# Minibinder substitutions against a contact-dependent growth inhibition immunity protein

The target was a contact-dependent growth inhibition system immunity protein from Burkholderiales.

Target sequence: MLDFWGGSVMGVHRILRCLFSACLNQDFDLIFGTADDAIRAFFDHGSRDEVLAAIEEIRAIVNMNLQESEAQKLILEDLGSCYYYPADWPSAALWLNHVVGLLGG

Starting binder sequence: SEEEKEAEELIKDLEENIEVYARMLPIVIEALAKKAGIEISYKEAEKVVKRVLKRMKNNPKARLKAVKVVAKGSGKSFSDLIEFLEIMAEAN

Structure prediction before any mutation:
């Protein structure tokens, strides 16, 4: 492992990592109710530049066409999401595109 | 300890990305307050977060307290960071 936050993709996904680590934290369900509500809270309060950067970072990840195991490691470990999307979504790409929709993309 | 090392890395990340986290953390604080029946505006939460993060960056004792609070919890929990922010706001 290259470093705690730096792996091969960490510096490219800076906004998304901060978003997932802060808003999809281990208590997100207590704080916001659902993962979607946490993302909506970010959309409601985030600067336009930050929201657009998050969308761009998500689309870059989707375009990497990662194998699902690689996508899970990226999202759940490297980006710090405590929301376990595989329980509700068939793939990272489907969930991430859903998140883009929540952000107005 | 391993938990302290993980806490140190989280705090370092906060320090390096302070502007982004200064916008993200108030979102969480506002939501927590709403669940507790306390009305706090995003702008008020943002002011508190910015003051605490600036104090942590400029004060080695405050930074050490943050490392110890986060390490006590788990070293990876955002809830521990919120607890730290509350402690720092009360202590000073």
């Amino acid at each position: 492992m290259l470093d705690f936050w730096g792996g091969s993709v960490m510096g490219v996904h800076r906004i998304l990592r901060c978003l997932f680590s802060a808003c999809l934290n281990q208590d997100f369900d207590l704080i916001f109710g659902t993962a979607d509500d946490a993302i909506r809270a970010f959309f409601d309060h985030g600067s336009r530049d930050e929201v657009l950067a998050a969308i761009e970072e998500i689309r870059a990840i989707v375009n990497m066409n990662l194998q699902e195991s690689e996508a899970q490691k990226l999202i759940l470990e490297d980006l710090g999401s405590c929301y376990y999307y595989p329980a509700d979504w068939p793939s990272a790409a489907l969930w991430l595109n859903h998140v883009v929709g929540l952000l107005g993309g | 300890s391993e938990e302290e090392k993980e806490a140190e890395e989280l705090i370092k990340d906060l320090e390096e990305n302070i502007e982004v986290y200064a916008r993200m953390l108030p979102i969480v604080i506002e939501a927590l307050a709403k669940k507790a029946g306390i009305e706090i505006s995003y702008k008020e939460a943002e002011k508190v977060v910015k003051r605490v993060l600036k104090r942590m960056k400029n004060n080695p004792k405050a930074r050490l307290k943050a490392v110890k609070v986060v390490a006590k919890g788990s070293g990876k929990s955002f809830s521990d960071l919120i607890e730290f922010l509350e402690i720092m706001a009360e202590a000073n």

All structures and binding effects described here were computed, not measured.

## Step 1: Y to I at position 21

The predicted effect of Y to I at position 21 was unfavorable for binding. In the binder's first helix, Y21 had rested against target C18 and A22. The variant could not be placed reliably, but a short, branched side chain may have covered this patch less well than an aromatic ring. The starting design was kept.

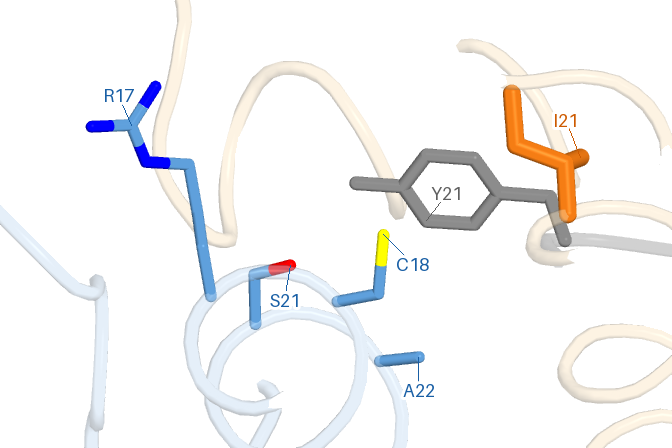
Y to I at position 21 near target R17, C18, S21 and A22, with the old side chain gray, the new one orange and target residues blue. These views use one predicted model apiece and draw its polar contacts as dashes; the text goes by what most predictions agree on, which may be fewer bonds.

## Step 2: V to I at position 28, Y to L at position 42

It seemed from the prediction that V to I at position 28 with Y to L at position 42 left affinity lower. First-helix V28 had packed against target I31 and F32, and second-helix Y42 against target H45. No dependable pose emerged, so crowding at 28 and loss of the ring at 42 both remained possible causes. Neither was kept.

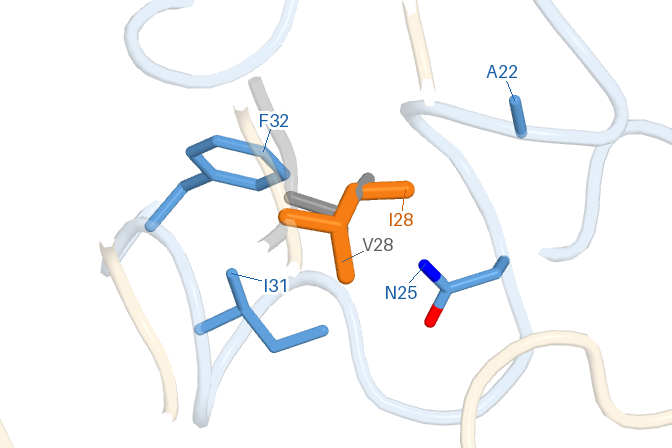
V to I at position 28, with target A22, N25, I31 and F32.

## Step 3: I to A at position 18

For I to A at position 18, the model indicated improved binding, and this became the best design so far. Neither side chain held a steady target contact from this first-helix position. Neighboring binder E19, however, gained a salt bridge to target R14, so the smaller residue may have helped indirectly by letting the helix settle differently.

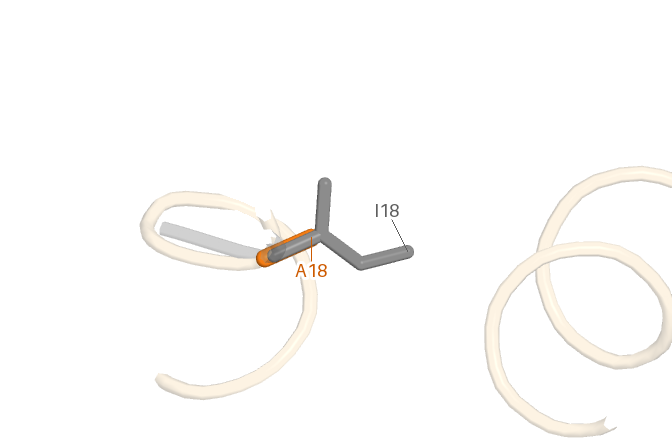
I to A at position 18, with no target residue close enough to draw.

## Step 4: Y to N at position 21, V to I at position 28

Following Y to N at position 21 and V to I at position 28, the binder was expected to bind far less tightly, and both were dropped. Binder Y21 had lain against target C18 and A22, and binder V28 against target C23, I31 and F32. A small polar amide could be a poor match for the first patch and extra bulk for the second, but the pose was too uncertain to tell.

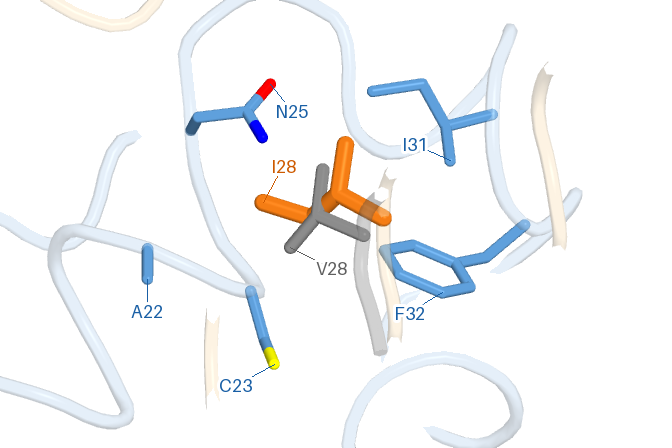
V to I at position 28, with target A22, C23, N25, I31 and F32.

## Step 5: V to P at position 28

The modelled interface after V to P at position 28 was plausibly more stable, and proline was carried forward. Binder P28 retained valine's packing on target I31 and F32, while the contact with target C23 passed to binder I27. Proline is compact and nonpolar and tends to bend helices, which may have fitted the first helix more closely to this hydrophobic surface.

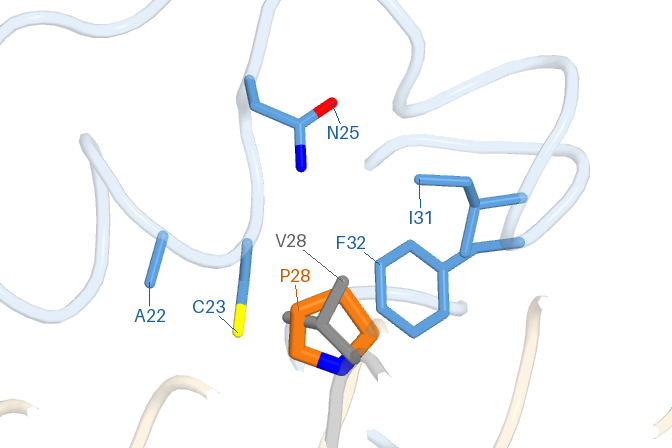
V to P at position 28, with target A22, C23, N25, I31 and F32.

## Step 6: E to H at position 30

The computed effect of E to H at position 30 was about neutral for binding. First-helix E30 had formed a hydrogen bond with target H45, whereas histidine only grazed it. That bond apparently contributed little, and the best design so far kept E30.

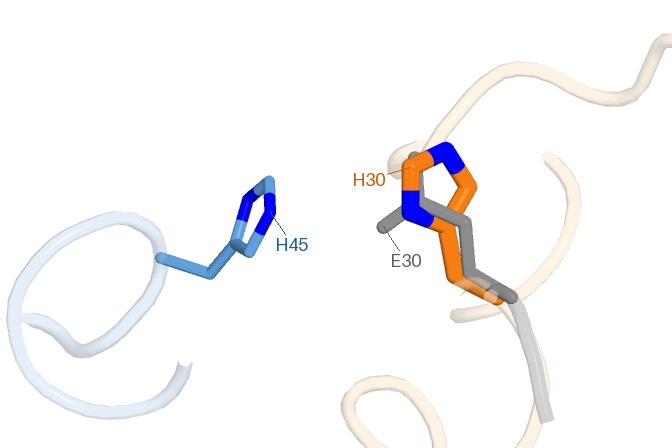
E to H at position 30, beside target H45.

## Step 7: S to A at position 77

S to A at position 77 appeared to leave predicted affinity about where it was. Binder S77, in the loop before the fourth helix, had leaned on target Q26, while alanine made no lasting contact. The hydroxyl therefore seemed dispensable, though serine stayed.

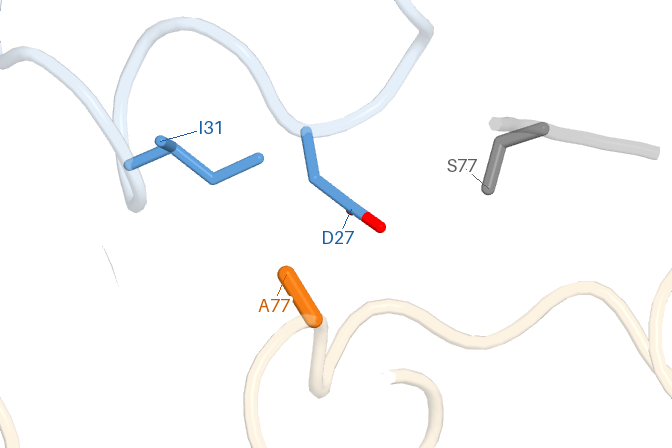
S to A at position 77 near target D27 and I31, with the old binder laid onto the new pose.

## Step 8: R to K at position 23

Modelling of R to K at position 23 gave essentially unaltered binding. First-helix R23 had both packed against target E50 and formed a salt bridge with it. Lysine kept only the packing, while binder L32 gained contact with target I31. The salt bridge did not seem essential here, but the substitution was not adopted.

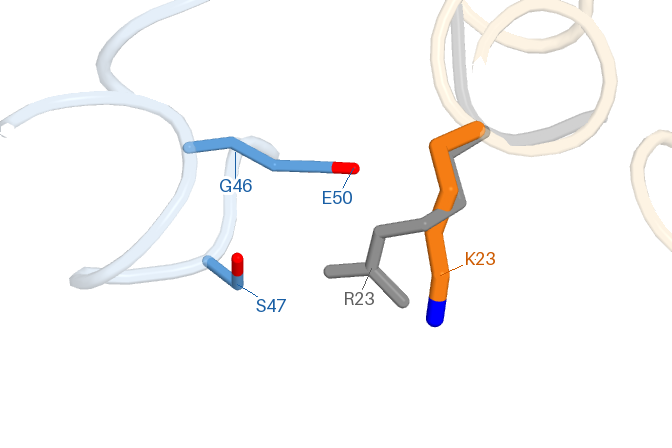
R to K at position 23, with target G46, S47 and E50.

## Step 9: E to W at position 16, P to W at position 28

With E to W at position 16 and P to W at position 28, the binder was predicted to bind far less tightly, and the pair was discarded. First-helix E16 had only brushed target S8 and R14, while binder P28 had sat against target I31 and F32. A bulky indole may not have fitted where proline did, although no trustworthy pose was obtained and the substitution at 16 could also have contributed.

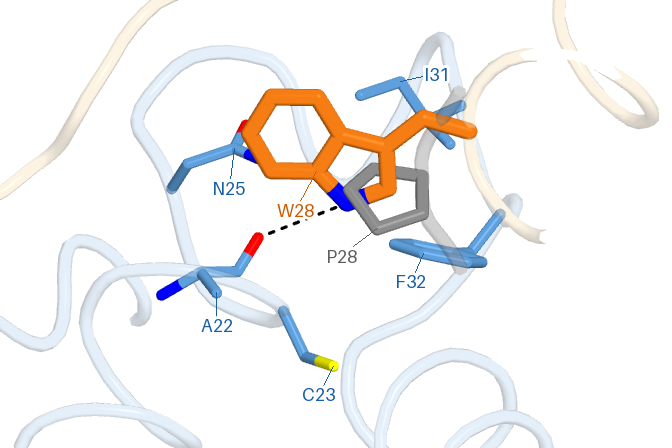
P to W at position 28, with target A22, C23, N25, I31 and F32.

## Step 10: K to N at position 35

After K to N at position 35, the computed interface was plausibly as stable as before. Late in the first helix, binder K35 had packed against target L30 and I31. Asparagine instead hydrogen-bonded to their backbone, apparently an even trade of packing for polar contact. Lysine was retained.

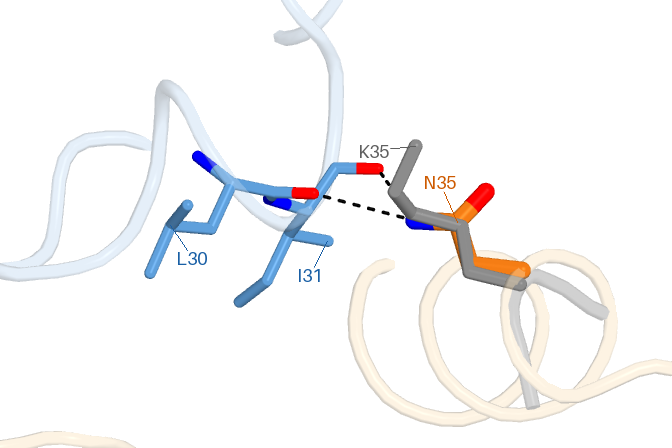
K to N at position 35, with target L30 and I31.

## Step 11: R to S at position 23

R to S at position 23 had a roughly neutral predicted effect on binding. Serine replaced arginine's packing and salt bridge at target E50 with a hydrogen bond to the same residue, and binder S77 gained one to target Q26. This design evidently did not need a positive charge at 23, although R23 remained.

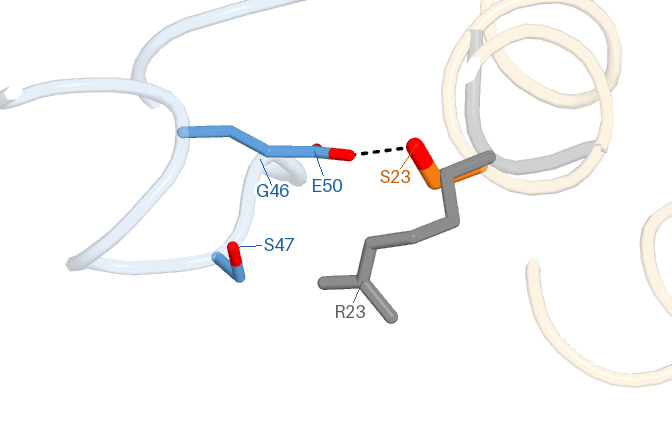
R to S at position 23, with target G46, S47 and E50.

## Step 12: V to L at position 20, Y to W at position 21, E to H at position 30, I to V at position 87

Together, V to L at position 20, Y to W at position 21, E to H at position 30 and I to V at position 87 seemed to leave modelled affinity higher. All four entered the best design so far.

Binder L20 kept valine's contacts with target I15 and C18 and also reached target R14. Binder W21 covered target S21 as well as C18, the residue tyrosine had touched. Binder H30 again gave up the hydrogen bond to target H45, and fourth-helix position 87 had no steady target contact before or after. Elsewhere, binder R23 gained a hydrogen bond to the backbone of target H45, and binder N17 lost its packing on target C18.

Since H30 alone had been neutral, broader nonpolar coverage from L20 and W21 was a reasonable explanation, but neither was tested separately.

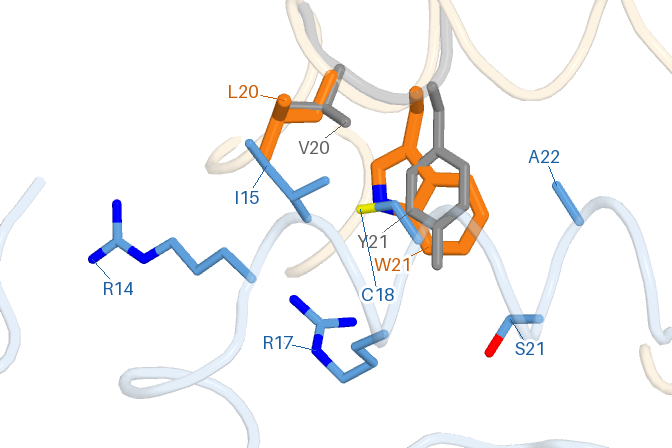
Y to W at position 21 and V to L at position 20, with target R14, I15, R17, C18, S21 and A22.

## Step 13: L to K at position 20, L to V at position 32

For L to K at position 20 with L to V at position 32, the model reported impaired binding, and neither was kept. Binder K20 held on to target I15 but lost leucine's contacts with target R14 and C18. First-helix V32 packed on target I31, which leucine had barely reached, and binder M24 picked up target I15. These gains may have been outweighed by putting a positive charge on a largely nonpolar patch beside target R14.

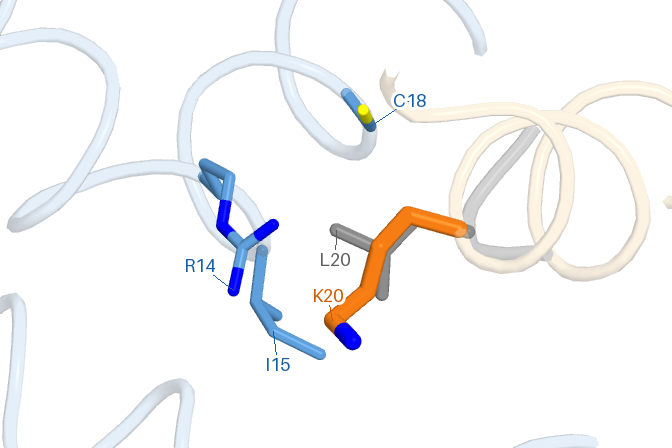
L to K at position 20, with target R14, I15 and C18.

## Step 14: K to E at position 43, R to K at position 55

Following K to E at position 43 and R to K at position 55, the binder was expected to bind more tightly, making this the best design so far. Both positions lay in the second helix, without steady target contact before or after. Binder H30 now packed on target H45, and binder K35 lost its packing on target I31. These small shifts did not clearly explain the gain.

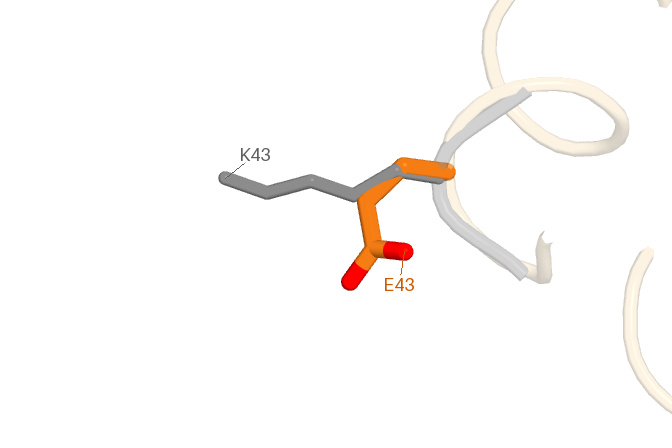
K to E at position 43, with no target residue near enough to draw.

## Step 15: R to K at position 23, I to K at position 38

The predicted interface after R to K at position 23 and I to K at position 38 was plausibly less stable, so both were dropped. Binder K23 still packed on target E50 but lost arginine's salt bridge to it and the hydrogen bond to the backbone of target H45. Loop position 38 had no steady target contact either way, and packing on target I31 passed from binder L32 to binder K35.

Lysine at 23 had been neutral in step 8, before the backbone bond appeared. Losing that bond may have mattered, or K38 may have unsettled the binder itself.

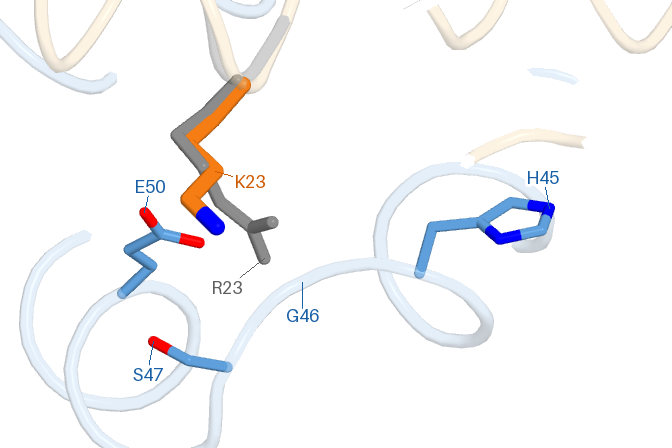
R to K at position 23, with target H45, G46, S47 and E50.

## Step 16: L to Q at position 25, P to S at position 28, K to L at position 35, F to H at position 78

The combination of L to Q at position 25, P to S at position 28, K to L at position 35 and F to H at position 78 was computed to be strongly unfavorable for binding and was discarded.

In the binder, first-helix L25 had skimmed target A22, P28 had packed on target I31 and F32, and K35 had hydrogen-bonded to the backbone of target L30. Fourth-helix F78 had packed on target D27 and I31 and made a backbone hydrogen bond to D27. More polar residues at 28 and 78 may have weakened the packing around target I31, but the pose was unreliable and no substitution could be singled out.

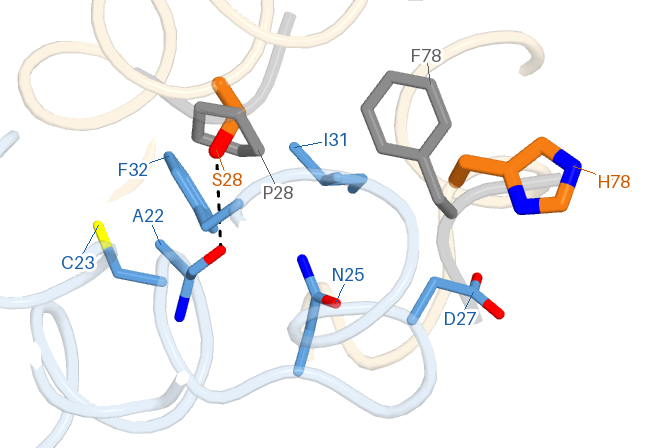
P to S at position 28 and F to H at position 78, with target A22, C23, N25, D27, I31 and F32.

## The overall best design

The design from step 14 was the overall best, with a confidently modelled interface and far better predicted binding than the start. It carried A18, L20, W21, P28, H30, E43, K55 and V87.

Final binder sequence: SEEEKEAEELIKDLEENAELWARMLPIPIHALAKKAGIEISYEEAEKVVKRVLKKMKNNPKARLKAVKVVAKGSGKSFSDLIEFLEVMAEAN

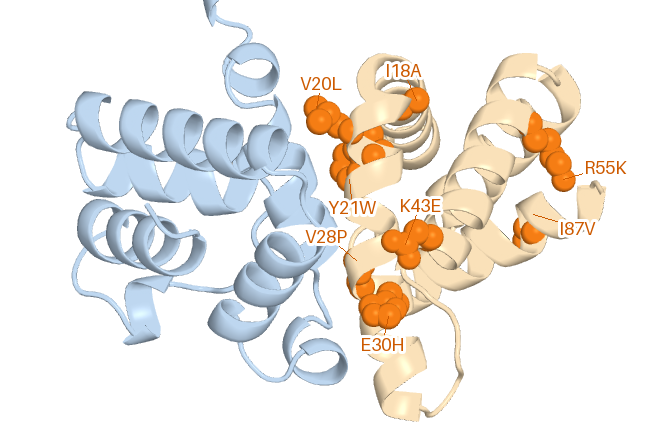
The whole final complex, with the target pale blue, the binder pale orange and side chains that differ from the start as orange spheres.

## What the predictions favored for this target

The predictions favored a nonpolar face along the binder's first helix. Leucine at 20 and an aromatic residue at 21 covered the area around target C18, and compact proline at 28 suited target I31 and F32. Binder M24 lay against target C18, L19 and F42, binder I27 against target C23, F32, A41 and F42, and binder A31 against target F32, though these three were never varied. Binder F78 added packing on target D27 and I31.

The polar edges were more forgiving. Binder D13 paired with target R17 and binder R23 with target E50, but single substitutions at 23, 30, 35 and 77 changed predicted binding little. Arginine remained the safer choice at 23 once it also reached the backbone of target H45. Positions away from the interface mattered too, as alanine at 18 and the E43 and K55 pair showed.

The clearest thing to avoid was isoleucine at 21. Designs with lysine at 20, asparagine at 21, or isoleucine, tryptophan or serine at 28 also had weaker predicted binding, although each carried other substitutions as well.